Engineer: The target is a DUF982 domain-containing protein from Mesorhizobium sediminum: MRNAAFQRPVTVLVGLGFPRSIASVREVFAYLEDVPRLLRDEVYHATCDACRDALTERCSPQEAHDVFVAYARRRGVLLDEPLATTGLRSQGQLVRT

The starting minibinder is: SNFFNYSEEEQRRLLARMSPVDRELAYALIRVIRKKGKNDKEYGRRAVMALLKVLGIDPEDAQ

Modelled complex:
């Protein structure tokens, strides 16, 4: 399976707040394997599935990226990413929801 | 499933009540669920459970 690289790295906080740069779906899995068992809820498992699907080409790397970013932001571990809501973006100078 | 039984208008109303952070995740999950519902019921079920959690709906009440 391919690495499913992102167009730009995503930075998340690990452990006691150390930054980790994640640039591919495979690196997302390395991050997810370090998530404590207590924090592995329904959203965690859906994120794993989306990433697995990207590795097996059942979805695009961008779709898995978007799920992971949303997961990390909701958990409060995402660093410096603007919100992206696909159904709410418009064209032109107002590229937003 | 409770969410997907609503009309598209009701779905939009539910999503509009969410915080931007939760709505971002909900939209990302909805895209995955719509693809998976055709081919992989096990994976689709986990994504639906995650969506219901984000929506604040008790998964045990969504049948």
């Amino acid at each position: 399976m391919r690495n499913a690289a992102f167009q730009r790295p995503v930075t998340v906080l690990v452990g006691l707040g150390f930054p980790r740069s994640i640039a591919s779906v495979r690196e997302v899995f390395a991050y997810l394997e370090d998530v404590p068992r207590l924090l592995r809820d329904e959203v965690y498992h859906a994120t794993c599935d989306a990433c697995r699907d990207a590795l097996t080409e059942r979805c695009s790397p961008q779709e898995a990226h978007d799920v992971f970013v949303a997961y990390a932001r909701r958990r409060g571990v995402l660093l410096d990413e603007p919100l992206a809501t696909t159904g709410l973006r418009s064209q032109g100078q107002l590229v937003r929801t | 499933s409770n969410f997907f039984n609503y009309s598209e208008e009701e779905q939009r109303r539910l999503l509009a009540r969410m915080s931007p952070v939760d709505r971002e995740l909900a939209y990302a999950l909805i895209r995955v669920i719509r693809k998976k519902g055709k081919n992989d019921k096990e994976y689709g079920r986990r994504a639906v459970m995650a969506l219901l959690k984000v929506l604040g709906i008790d998964p045990e009440d969504a049948q």

Analyst: All structures and binding outcomes here are computed predictions, not measurements.

Engineer: What happens with the binder replacements L29R and Y43W?

Analyst: That candidate comes out far behind the starting design in the prediction. Originally, L29 only grazes the target's A46, and Y43 rests against its D49. Afterward, the binder has no reliable placement. A charge at 29 or a larger ring at 43 may fit poorly, but the pair cannot be separated. The start remains the baseline.

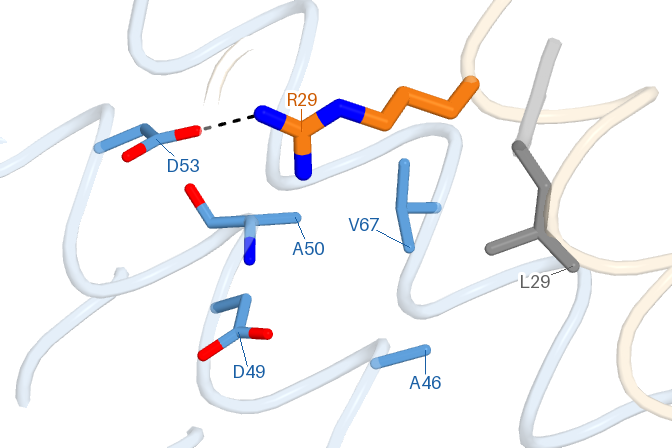
L29R is shown near target A46, A50 and V67, with the old side chain gray, the new one orange and target residues blue. These views use one predicted model apiece and draw its polar contacts as dashes; the text counts only contacts that most of the models share.

Engineer: How about A47L with K53F?

Analyst: This pair comes out ahead in the prediction and becomes the baseline. Binder A47 hardly reaches the target's A46, whereas leucine packs against A46 and D49. At binder position 53, lysine's salt bridges to the target's D41 and E42 give way to phenylalanine packing on E42 and V43. Nonpolar contact may be worth more here than exposed charge pairs, though neither replacement is isolated.

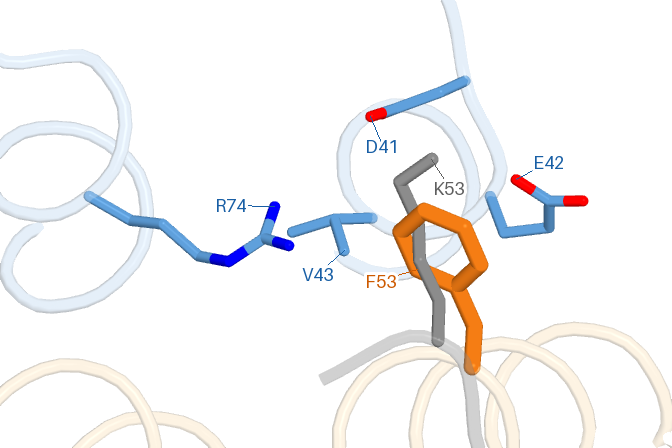
K53F is shown with target D41, E42 and V43.

Engineer: From there, what do L25W and D40E do?

Analyst: They fall behind in the prediction, so the baseline stays. Tryptophan keeps L25's contacts with the target's V43 and A70, adds A46 and Y71, and hydrogen bonds to T47. Meanwhile, lengthening binder D40 to glutamate loses its salt bridge to the target's R58. That loss, or strain from the bulky ring, could outweigh the added contacts.

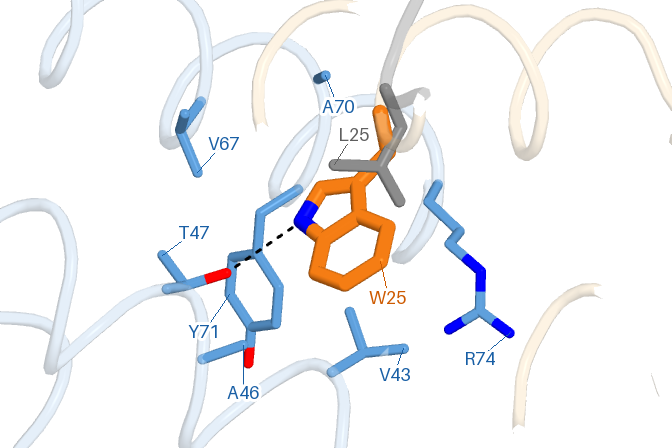
L25W is shown among target V43, A46, T47, A70 and Y71.

Engineer: And E24M together with A28Y?

Analyst: The prediction puts them far behind, with no dependable pose. In the baseline, binder E24 forms a salt bridge with the target's R73 and a hydrogen bond to its A84 backbone, while binder A28 sits against target D66 and V67. Methionine cannot supply that charge, and tyrosine probably needs more room than alanine's site offers.

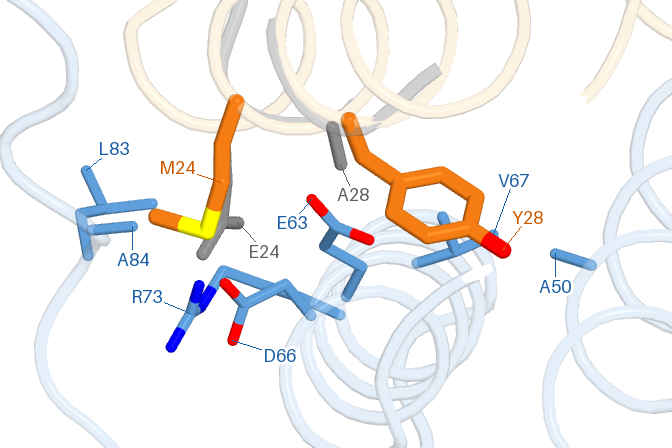
E24M and A28Y are overlaid on the earlier pose, near target D66, V67 and R73.

Engineer: What comes of G44N and L55A?

Analyst: This candidate moves ahead in the prediction, and both replacements carry forward. Neither position touches the target consistently, before or after. Elsewhere, binder K36 gains packing against target D53 and R58, while binder E24 and L47 lose some. An indirect effect on the binder's third helix is possible, but the contacts do not explain the gain.

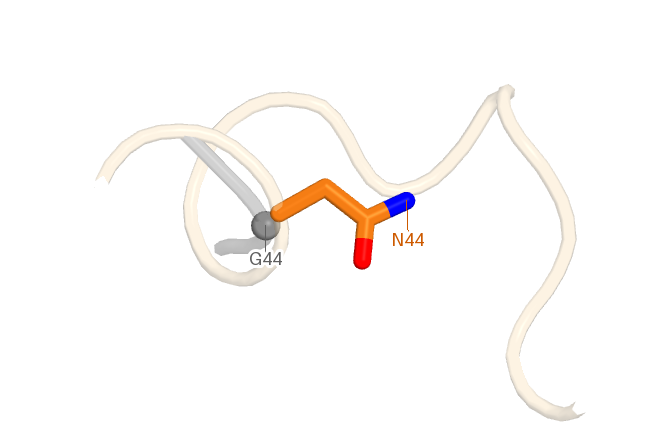
G44N is shown, with no target residue close enough to be drawn.

Engineer: Suppose we add K35A and R46P?

Analyst: Together they come out ahead in the prediction, giving a new baseline. Alanine at 35 keeps lysine's contact with the target's C59 but gives up its salt bridge to E63. Proline at 46 still packs on the target's D49, losing arginine's salt bridge there along with its unfavorable proximity to target R52. The pose shifts, and binder K36 now pairs with D49. Proline often disrupts helices, but it may be tolerated this early in the third helix.

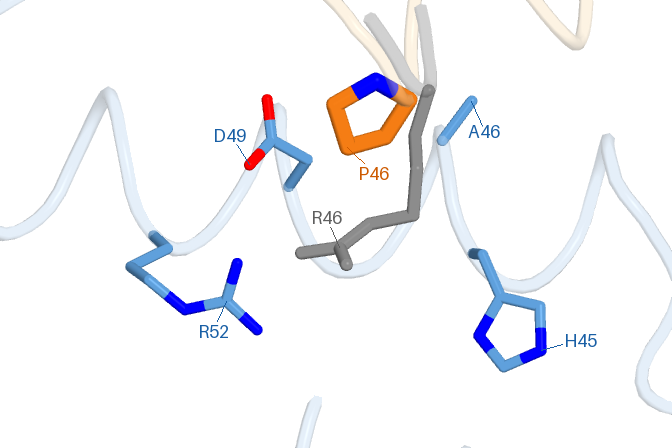
R46P is shown beside target A46, D49 and R52.

Engineer: Where do L29Q and L47I land?

Analyst: Far behind the baseline in the prediction, without a trustworthy pose. Binder L29 now packs on the target's V67, and L47 on its A46. Glutamine puts a polar amide at a hydrophobic contact, while isoleucine branches closer to the backbone than leucine. Either might unsettle the packing.

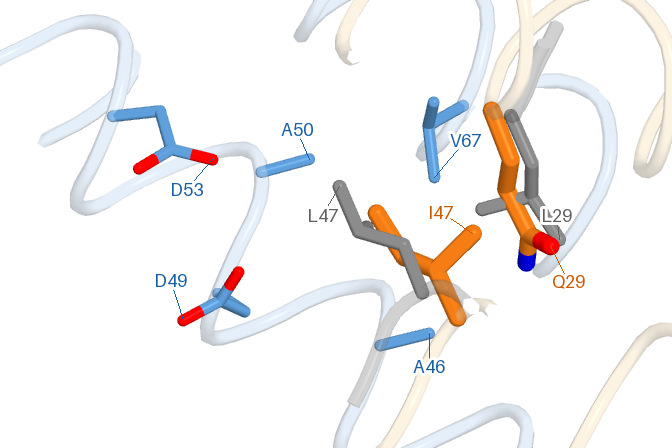
L29Q and L47I are overlaid on the earlier pose, near target A46, D49 and V67.

Engineer: What about A35Y with K36R?

Analyst: That combination comes out behind in the prediction. Tyrosine extends position 35's contact from the target's C59 to R58 and E63. Arginine keeps K36's salt bridges to target D49 and D53 but loses its packing on D53 and R58. Binder V32 also loses touch with target C59 and E63, so the larger side chains may be displacing a useful neighbor.

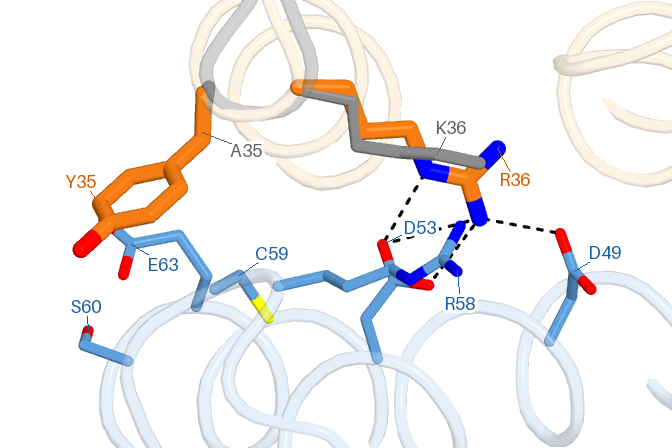
A35Y and K36R are shown near target D49, D53, C59 and E63, with the old binder laid onto the new pose.

Engineer: How does the binder fare with D22G and E24D?

Analyst: It trails the baseline in the prediction. Glycine removes D22's salt bridge to the target's R74, and the shorter aspartate at 24 only brushes target A70 and R73, losing glutamate's salt bridge. The adjacent target arginines both lose their acidic partners, a plausible reason for the decline.

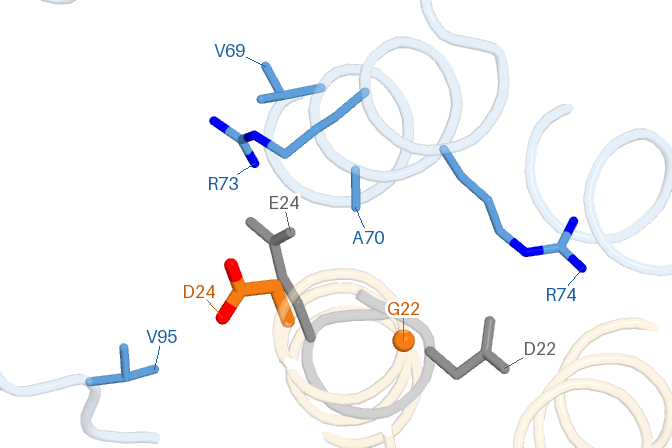
D22G and E24D are shown with target A70, R73 and R74.

Engineer: And if the replacements are K36Q and A50F?

Analyst: The candidate ends up far behind in the prediction. Glutamine trades K36's salt bridges with target D49 and D53 for a hydrogen bond to D53. Binder A50 had little contact, and phenylalanine there packs on the target's V43, but binder P46, L47 and F53 each lose packing. Both the missing charge and crowding by the ring could contribute.

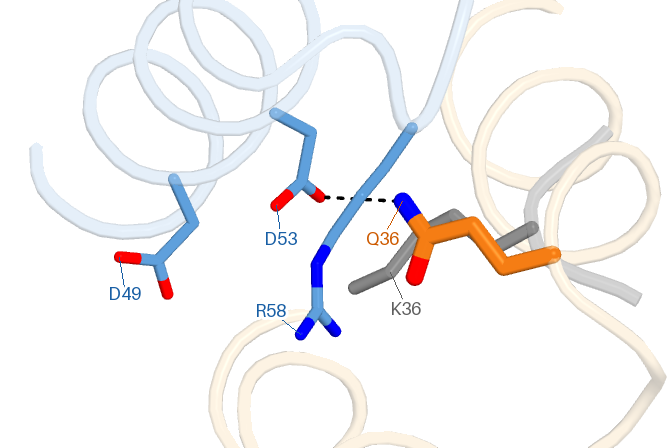
K36Q is shown with target D49, D53 and R58.

Engineer: What if E24D is paired with L25M?

Analyst: The two come out about level with the baseline in the prediction, and it stays unchanged. This time aspartate holds the salt bridge to the target's R73, though without glutamate's packing. Methionine preserves L25's contacts with target V43 and A70 and also reaches Y71. Keeping the charge and the hydrophobic character seems sufficient in this pairing.

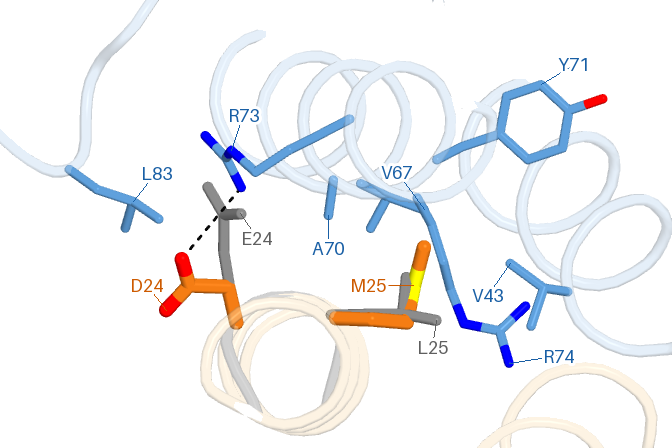
E24D and L25M are shown near target V43, A70, Y71 and R73.

Engineer: And L25M with A28I?

Analyst: Here the prediction places the candidate behind. Methionine again adds the target's Y71, and isoleucine touches target D66 and V67 just as alanine does. However, the pose shifts, binder L29 loses target V67, and binder V32 loses target A50 and C59. Since L25M is tolerated in the previous pairing, the extra bulk at 28 is the likelier cause.

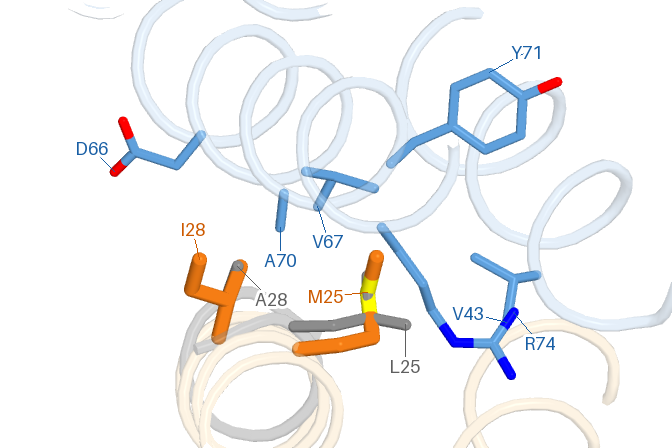
L25M and A28I are shown with target V43, D66, V67 and Y71.

Engineer: What is the outcome for E24Y and R31F?

Analyst: They come out far behind in the prediction, and the binder finds no convincing placement. In the baseline, its E24 pairs with the target's R73 and its R31 with the target's D66. Aromatic rings can replace neither salt bridge, which suggests that this stretch of the second helix depends on complementary charge.

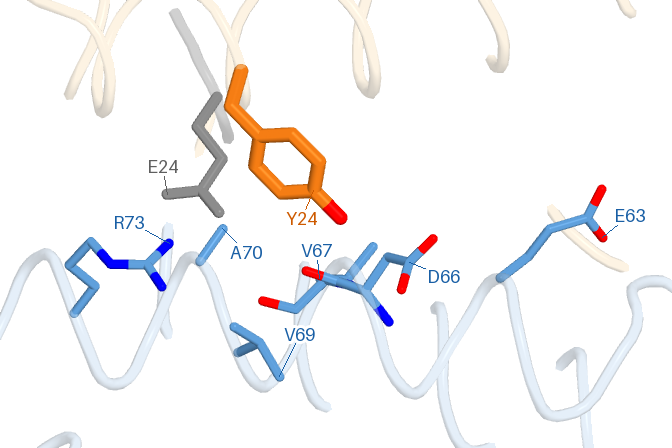
E24Y is overlaid on the earlier pose, near target D66, A70 and R73.

Engineer: How do L25H and A50S compare with the baseline?

Analyst: The prediction leaves them far behind, with the pose uncertain. Binder L25 packs on the target's V43 and A70, and binder A50 lies at the fringe of target E42, V43 and A46. Both replacements bring polar groups toward a largely nonpolar patch, where shedding water would probably be costly.

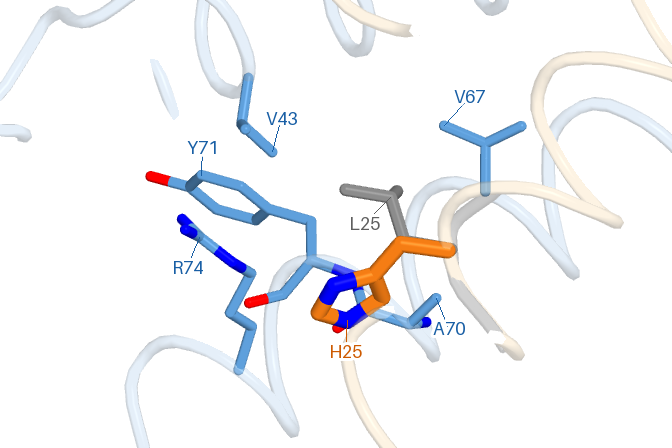
L25H is overlaid on the earlier pose, among target V43, A70 and Y71.

Engineer: What about V32M alongside Y43F?

Analyst: This one comes out behind in the prediction. Methionine keeps V32's contacts with the target's A50, C59 and E63 and adds D53 and V67, but binder A35 loses target C59. Phenylalanine at 43 packs on the target's R58 as tyrosine does, minus the hydroxyl. Crowding at 32 is possible, though the contacts give no clear explanation.

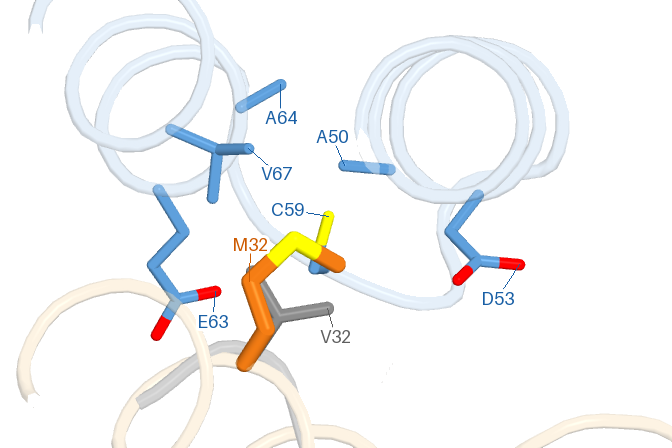
V32M is shown among target A50, D53, C59, E63 and V67.

Engineer: And E24D combined with L29N?

Analyst: It drops far behind in the prediction, with no reliable pose. Binder E24's salt bridge to target R73 and L29's packing on target V67 are both at stake. Aspartate at 24 is tolerated alongside L25M, so suspicion falls on the polar asparagine. Every candidate with a polar or charged residue at 29 loses its pose, although each carries another replacement too.

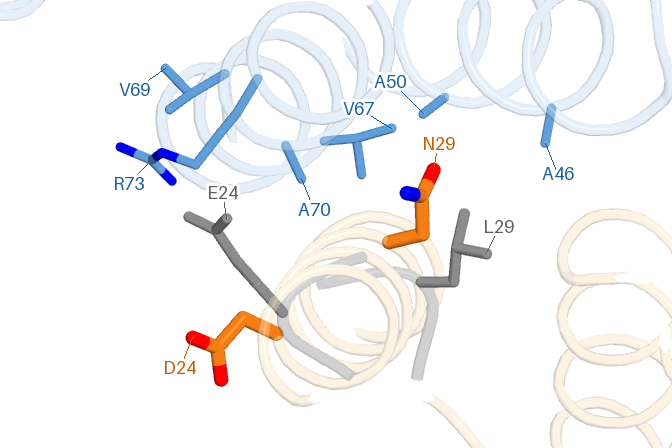
E24D and L29N are overlaid on the earlier pose, near target V67, A70 and R73.

Engineer: Which design is best overall?

Analyst: The one carrying K35A, G44N, R46P, A47L, K53F and L55A. It comes out far ahead of the start in the prediction, with a confidently modelled interface. Its sequence is: SNFFNYSEEEQRRLLARMSPVDRELAYALIRVIRAKGKNDKEYNRPLVMALLFVAGIDPEDAQ

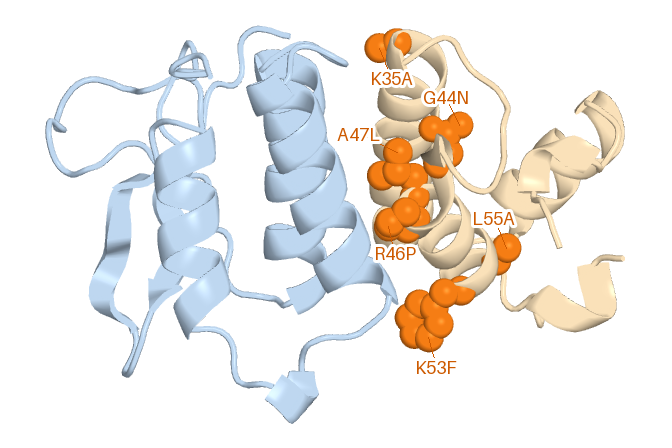
The whole final complex is shown with the target pale blue, the binder pale orange and side chains that differ from the start as orange spheres.

Engineer: So what does this target want from a binder?

Analyst: The predictions favor a hydrophobic center bordered by matching charges. On the binder's second helix, that means leucine or possibly methionine at 25 against target V43 and A70, a small alanine at 28 against D66 and V67, leucine at 29 against V67, and compact residues at 32 and 35 near C59. On its third helix, the favored design places P46 against target D49, L47 against A46, and F53 against E42 and V43.

Around that center, the predictions favor acidic binder residues at 22 and 24 for the target's R74 and R73, arginine at 31 for its D66, and lysine at 36 for its D49 and D53. The original salt bridges from binder positions 35, 46 and 53 appear dispensable.

Since the replacements come in pairs, these preferences are inferences. They argue against polar groups at binder positions 25 and 29, extra bulk at 28, 32, 35 and 50, and removal of the bordering charges. A side chain that touches more of the target does not necessarily improve predicted binding, particularly when its neighbors lose their own contacts.